# Shaping a minibinder for a MarR-type protein

An arginine on one strand of the target meets the starting binder in three ways: through a salt bridge, a hydrogen bond to the binder's backbone and contact with an aromatic ring. The target is a bacterial HTH marR-type domain-containing protein, and its partner is a 76-residue minibinder. All structures and binding outcomes here are computed, not measured.

Target sequence: MNGNLGYLIHKVSVMSKSRLTQRLKAYGLTAQQWSVIKDISATGAGATPAMIAKRLHADRPTITGILNRLADKGFVYTRDNPKDRRSQFILLTDQSMELIAKLEDVSNKVMKEALRGVPDSEIRTTIGVLRQMMDNLGKEELE

Starting binder: MSKYEFTPKERKNFDRKAKLPIKYAEKQIEEGNKDPETIGSIINALSKYYELYEDGYIELSEKTASAIKRLLRILS

A model of the two together, with the target as the first chain:
């Protein structure tokens, strides 16, 4: 019963990322690269590779590789923090800023397709369940 | 000192960049999202923009600076 739910969560996540990557090819991005851009857009100039990795539950070498690829493609850049020379800001380029709304629309359309035929009340319930599961798993990291 | 300062164009462009985390913060508040990791990340982002603005490293319009200050008060 609960084992089936864990499998379904995993499978939907994999299928969603695959579909999103297919649609993001026109922008030169994978779903994982988009998730990093989205995180930077939401958290602003204070993002470091370590903080991004923590928020996205990915290892740091993976996030660093993604950031290097995004920088090569002109989506992000770094600047030294003028108040703390030991840290850097990871910033979106103007190219990224101009694309954010389109990329969000692509992502929303993939999810809309996945939820086709699901009543709004069931979507809200599902969101509530997933948020509760995330909260429970976060609190059990005590110690 | 090395070149830690932003160019004049970059300094002004921060007003546009700051609107993204502002809009994100407003959406999370509207949706009732209380996830501590999300809220903490927003506070960190907005605080960094406001500190840079107050210390003269970037330019923000009065509207943008006021929005950040208000959001930080609400979220803290």
């Amino acid at each position: 019963m609960n084992g089936n739910l864990g499998y379904l969560i995993h499978k939907v996540s994999v299928m969603s990322k695959s579909r999103l990557t297919q649609r993001l090819k026109a922008y030169g991005l994978t779903a994982q690269q988009w998730s990093v851009i989205k995180d930077i857009s939401a958290t602003g100039a204070g993002a470091t590779p370590a903080m991004i990795a923590k928020r996205l539950h990915a290892d740091r070498p993976t996030i660093t590789g993604i950031l290097n690829r995004l920088a090569d493609k002109g989506f992000v850049y770094t600047r030294d923090n003028p108040k703390d020379r030991r840290s850097q800001f990871i910033l979106l380029t103007d190219q990224s800023m101009e694309l954010i709304a389109k990329l969000e629309d692509v992502s929303n359309k993939v999810m809309k397709e996945a939820l086709r035929g699901v009543p709004d009340s069931e979507i809200r319930t599902t969101i509530g369940v997933l948020r509760q599961m995330m909260d429970n798993l976060g609190k059990e990291e005590l110690e | 000192m090395s070149k830690y300062e932003f160019t004049p164009k970059e300094r002004k462009n921060f007003d546009r960049k700051a609107k993204l985390p502002i809009k994100y913060a407003e959406k999370q508040i509207e949706e009732g999202n209380k996830d501590p990791e999300t809220i903490g990340s927003i506070i960190n982002a907005l605080s960094k923009y406001y500190e840079l603005y107050e210390d003269g490293y970037i330019e923000l319009s009065e509207k943008t600076a006021s929005a950040i200050k208000r959001l930080l008060r609400i979220l803290s």

That arginine is target R79. Mutations always refer to the binder, and each variant is made from and compared with the parent, the best design so far.

## F6H, E10W and K48Y

The predicted verdict on F6H, E10W and K48Y is a large loss. In the parent, loop residue F6 rests against target R79, P82 and F89, E10 on helix 1 pairs with R79, and K48 on helix 2 touches target G46. The variant cannot be placed reliably. Losing a hydrophobic ring and a salt bridge could both contribute.

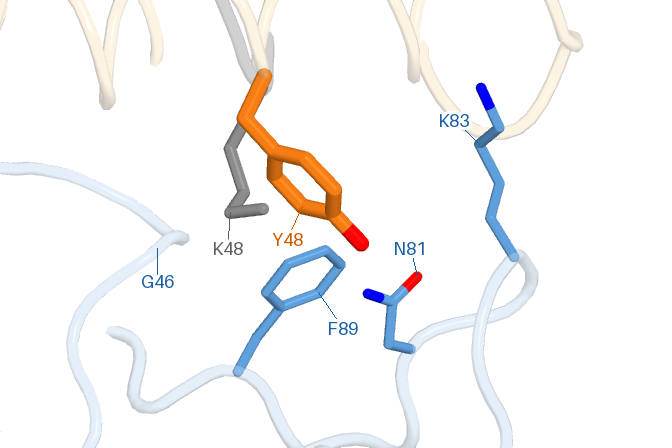
K48Y overlaid on the parent's pose, with the old side chain gray, the new one orange, and target G46, N81, K83 and F89 blue. The close-ups each come from a single predicted structure, whose polar contacts are dashed; the text goes by what most predictions agree on, which may be fewer bonds.

## E10K

With E10K in place, the target is predicted to be engaged far worse than by the parent. No dependable pose emerges, but the charge reversal probably turns attraction to target R79 into repulsion.

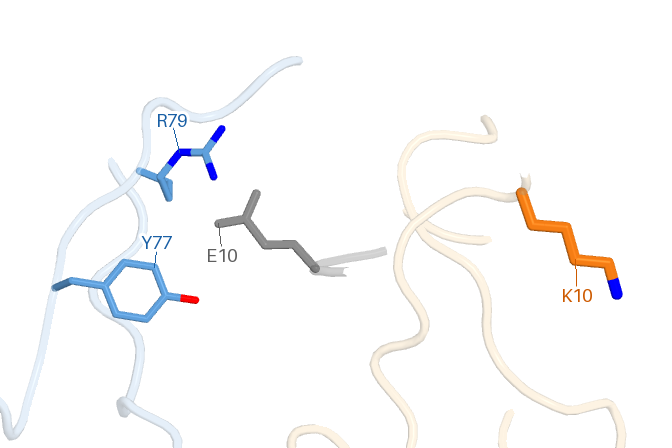
E10K overlaid on the parent's pose, beside target Y77 and R79.

## A45T and Y49H

According to the model, A45T with Y49H likely diminishes binding. Both helix 2 positions keep their neighbors and add hydrogen bonds, T45 to the backbone of target T43 and H49 to that of target A45. Binder E37, however, leaves target R55. The new bonds may not repay extra bulk at position 45 or a smaller ring at 49.

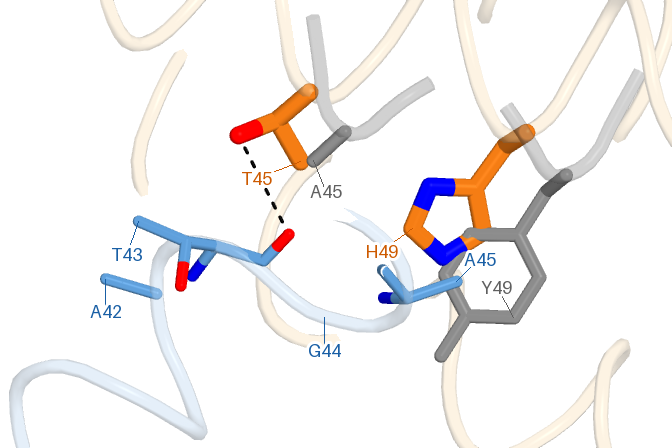
A45T and Y49H with target A42, T43, G44 and A45.

## L20Q, Y24F and E51L

The verdict on L20Q, Y24F and E51L is greatly reduced predicted binding. Parent L20 lies against target S41 and M97, Y24 against target A42, and E51 forms a salt bridge with target K83. The new pose is uncertain, but making a hydrophobic contact polar and removing a paired charge are both plausible costs.

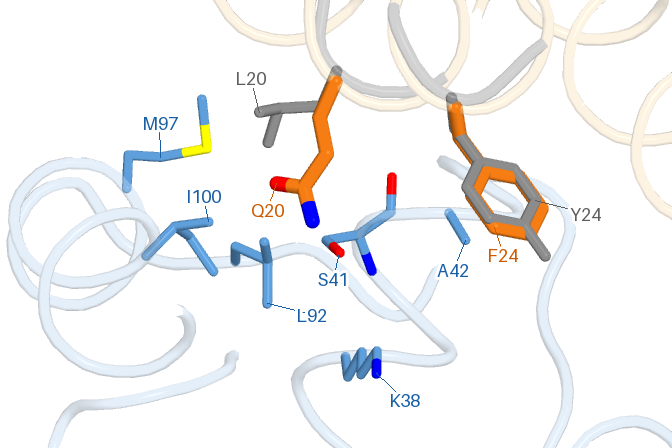
L20Q and Y24F overlaid on the parent's pose, near target S41, A42 and M97.

## Y4W, E5Y and E37W

The modelled interaction of the Y4W, E5Y, E37W variant loses strength against the parent. Y5 lies along target R79 and D80, and W37 reaches target K54 as well as R55. Yet W4 finds no stable partner, whereas Y4 touches target D80, P82 and R85. That loss may outweigh the added aromatic contacts.

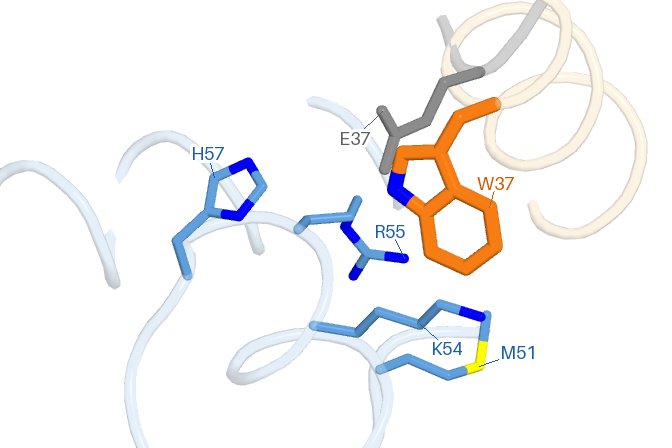
E37W with target M51, K54, R55 and H57.

## S2W and K48M

For S2W with K48M, the computed result is a large loss. S2 has no lasting contact, and W2 only grazes target R79. Position 48 shifts from target G46 to F89, while binder Y4 and E37 lose contact with target D80 and R55, respectively. These modest changes do not readily explain so large a drop.

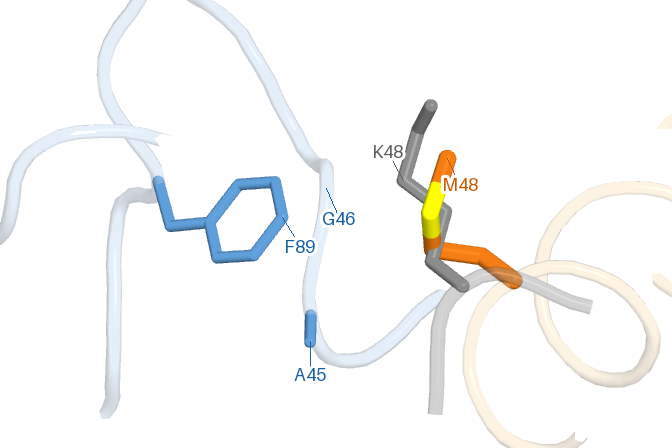
K48M with target A45, G46 and F89.

## K17T, D55Q and Y57L

With K17T, D55Q and Y57L in place, predicted binding is weaker than the parent's. T17 still touches target M97 but loses the hydrogen bond to the backbone of target L92, perhaps for lack of reach. Neutral Q55 gives up the salt bridge to target K83, and L57 keeps target P82 but loses K83. Any of these could matter.

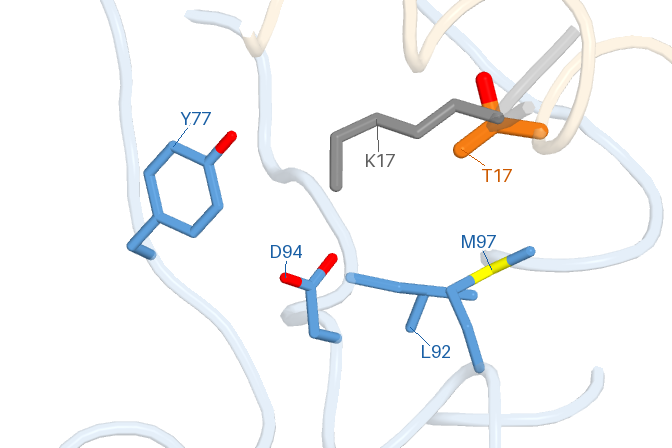
K17T with target Y77, L92, D94 and M97.

## E5D

The model suggests that E5D has little effect on binding. This loop position bonds to target R79 through its backbone both before and after, which probably explains why a shorter side chain is tolerated. The parent is retained.

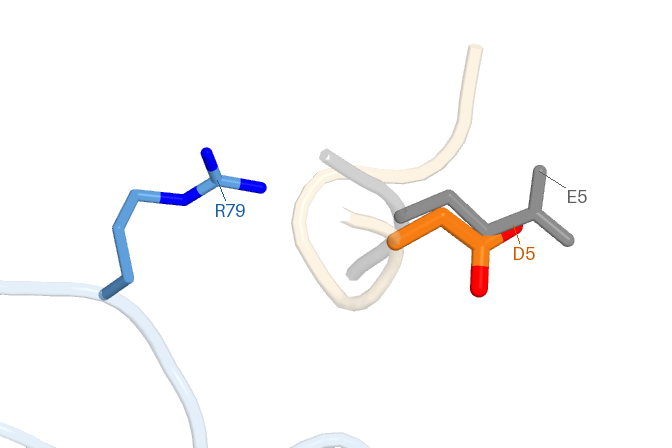
E5D with target R79.

## R16K and E30K

The verdict on R16K with E30K is essentially unchanged predicted binding. On helix 1, K16 keeps the contact with target M97 but lacks the arginine's salt bridge to target D94, suggesting that this bridge is dispensable. Position 30 has no consistent contact with either charge. Neither mutation is kept.

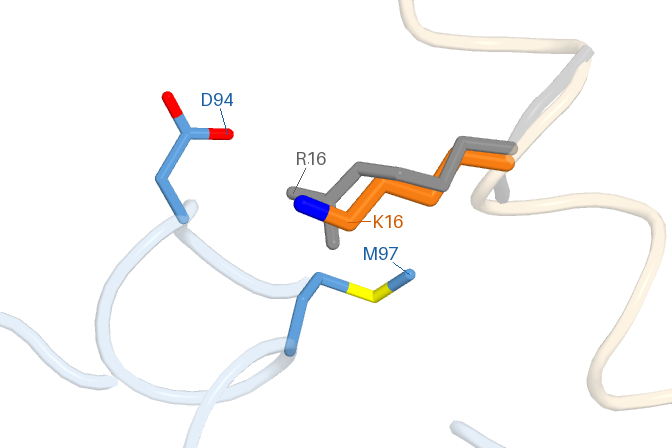
R16K with target D94 and M97.

## N13R, Y24M and L52G

The N13R, Y24M, L52G variant is predicted to lose much of the parent's binding strength. Parent N13 hydrogen-bonds to target D94, Y24 touches target A42, and L52 sits among target P82, K83 and F89. Glycine would leave that last patch uncovered, although with three mutations and no reliable pose the cause stays open.

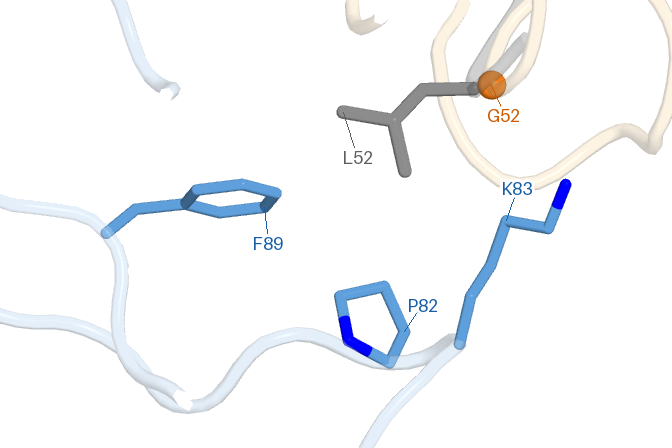
L52G overlaid on the parent's pose, beside target P82, K83 and F89.

## F6L and R16K

For F6L with R16K, the computed verdict is neutral. L6 keeps target R79 but loses P82 and F89, and K16 again lacks the bridge to target D94. Binder Y4 leaves target R85 and gains a backbone hydrogen bond with target D80, so the loop may compensate by resettling. The parent stays the same.

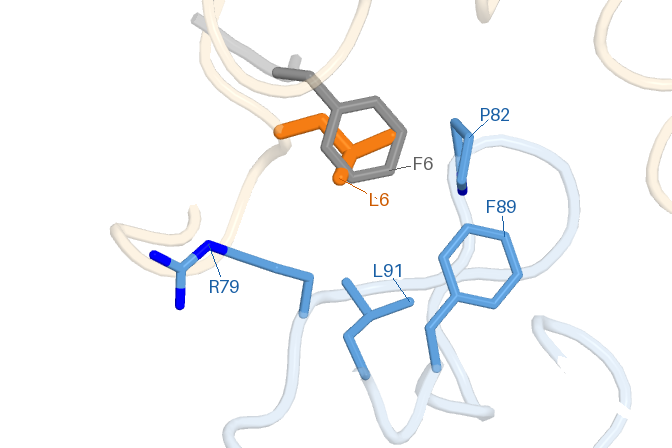
F6L with target R79, P82, F89 and L91.

## R16E, Y49H and L52K

With R16E, Y49H and L52K in place, the target is expected to be engaged far less well. The variant's pose is unresolved. Judging from the parent, E16 would face a like charge at target D94, H49 would offer target G44 and A45 a smaller ring, and K52 would bring positive charge onto a largely hydrophobic patch beside target K83.

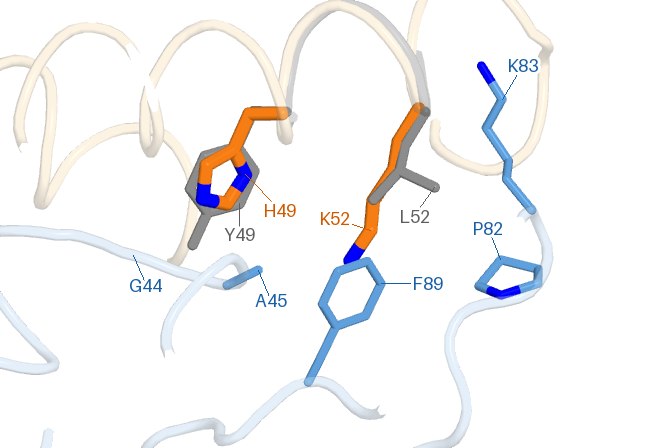
L52K and Y49H overlaid on the parent's pose, near target G44, A45, P82, K83 and F89.

## E10D and K17Q

From what the model says, E10D with K17Q likely enhances binding. D10 preserves the salt bridge to target R79 and now also lies against that residue, suggesting a snugger fit for the shorter acid. Q17 keeps the hydrogen bond to the backbone of target L92 and trades target M97 for L91. Binder F14 gains target F89, and Y4 exchanges its hold on target R85 for a backbone bond with D80. Neither mutation can be credited alone, and both enter the new parent.

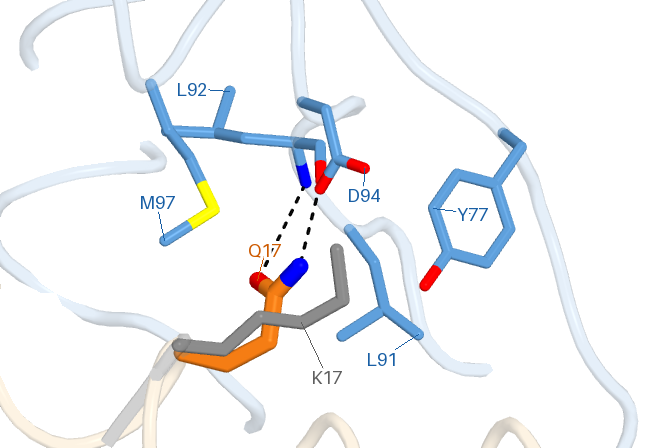
K17Q with target Y77, L91, L92, D94 and M97.

## Y4N, P21T and L52F

The verdict on Y4N, P21T and L52F is improved predicted binding. N4 keeps the backbone pairing with target D80 and adds hydrogen bonds to target R79 and the backbone of T78. Where P21 only brushes the target, T21 bonds to the backbones of target S41 and A42; unlike proline, threonine can donate hydrogen bonds. The larger F52 covers target P82 as well as K83 and F89. Together these gains apparently outweigh Q17's lost bond to target L92, and all three mutations are carried forward.

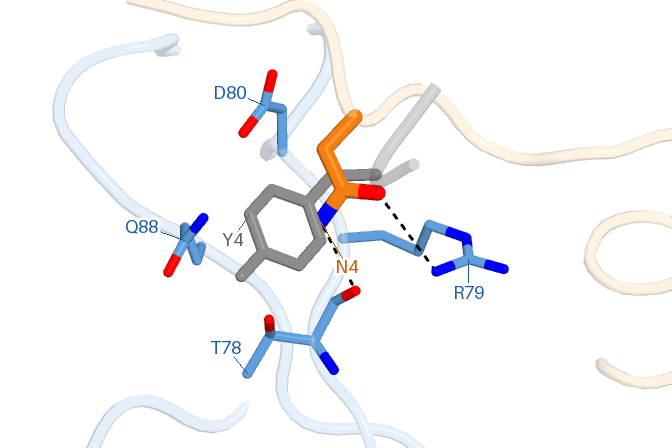
Y4N with target T78, R79, D80 and Q88.

## Y57G

The modelled interaction of the Y57G variant weakens sharply against the parent. The loop tyrosine rests on target P82 and K83, whereas glycine holds neither, and binder N4 also loses hydrogen bonds to target T78 and R79. Aromatic rings pack well against proline, so this side chain probably helps anchor the binder.

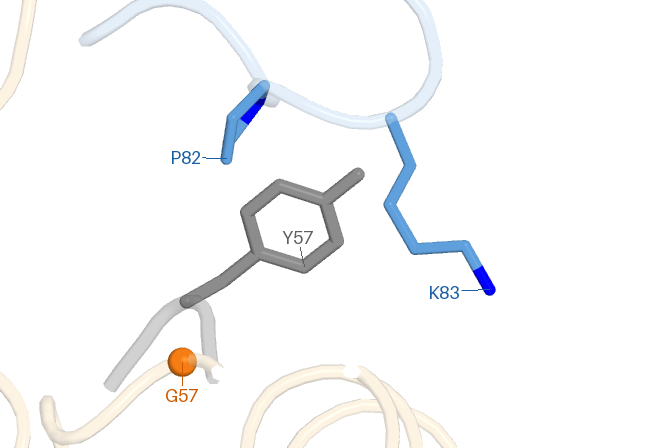
Y57G with target P82 and K83.

## N13D

For N13D, the predicted result is neutral. N13 hydrogen-bonds to target D94 and touches target M97, while D13 puts a negative charge near D94. Repulsion would be expected, and the contacts do not explain the tolerance. The parent keeps N13.

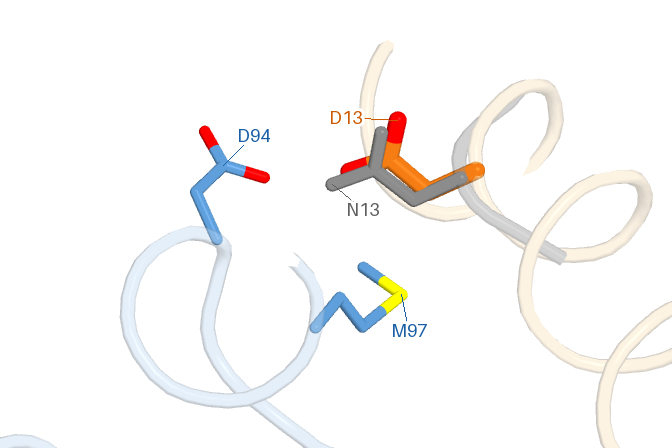
N13D with target D94 and M97.

## A45G

With A45G in place, the target is predicted to be engaged better than by the parent. Without its methyl group, binder position 45 only skims target T43. Binder T21 now reaches T43 and gains a backbone-to-backbone bond with target S41, though it loses its bond to A42, and Q17 recovers its bond to target L92. Less bulk on helix 2 may let helix 1 seat better. This variant becomes the parent.

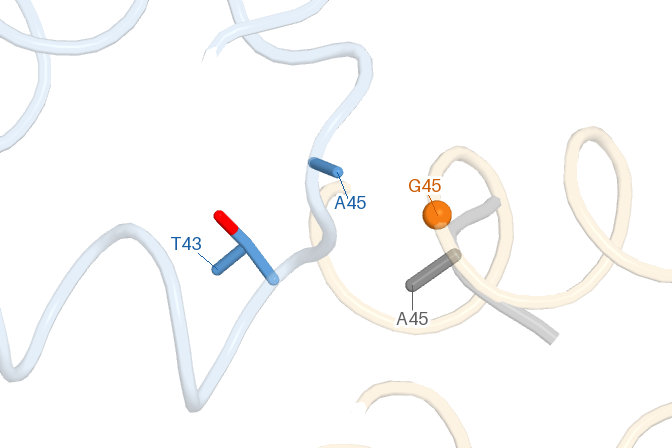
Binder A45G with target T43 and A45.

## F6L

The model indicates that F6L likely diminishes binding in this parent. L6 still touches target R79, P82 and F89, but neighboring E5 loses its backbone bond to R79, and binder T21 and Y24 lose target T43 and K38, respectively. Since F6L is tolerated alongside R16K in the starting design, the ring's value seems to depend on the surrounding interface. F6 stays.

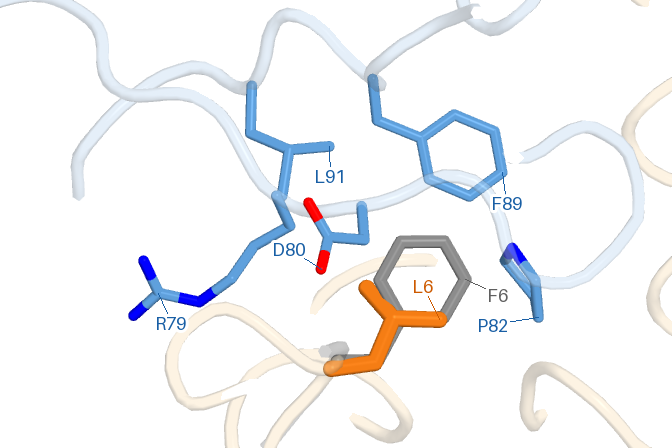
F6L with target R79, D80, P82, F89 and L91.

## What this target wants from a binder

The best design overall carries Y4N, E10D, K17Q, P21T, A45G and L52F. It has a confidently modelled interface and is predicted to bind far better than the starting design.

Final binder: MSKNEFTPKDRKNFDRQAKLTIKYAEKQIEEGNKDPETIGSIINGLSKYYEFYEDGYIELSEKTASAIKRLLRILS

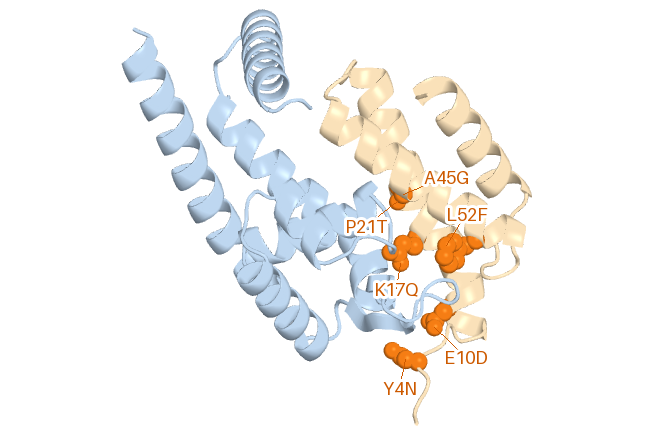
The final complex, with the target pale blue, the binder pale orange and the side chains that differ from the start as orange spheres.

Around target R79, the predictions favor an acid at binder position 10, phenylalanine at 6 and a loop that hydrogen-bonds along the target strand, as N4 and E5 do. Over target P82, K83 and F89, they favor large hydrophobic or aromatic side chains at 52 and 57, with binder E51 and D55 pairing with the lysine.

Along target S41 to A45, the favored arrangement has leucine at binder position 20, a hydrogen-bond donor at 21, glycine at 45 and tyrosines at 24 and 49. Glutamine at 17 reaches the backbone of target L92. Support is most direct for positions 6, 10, 45 and 57, where single mutations change the outcome; the other preferences rest on grouped mutations.

The predictions tolerate the conservative changes E5D, N13D and R16K. They argue against a positive charge facing target R79, stripping side chains from the patch around target P82, and adding bulk at binder position 45.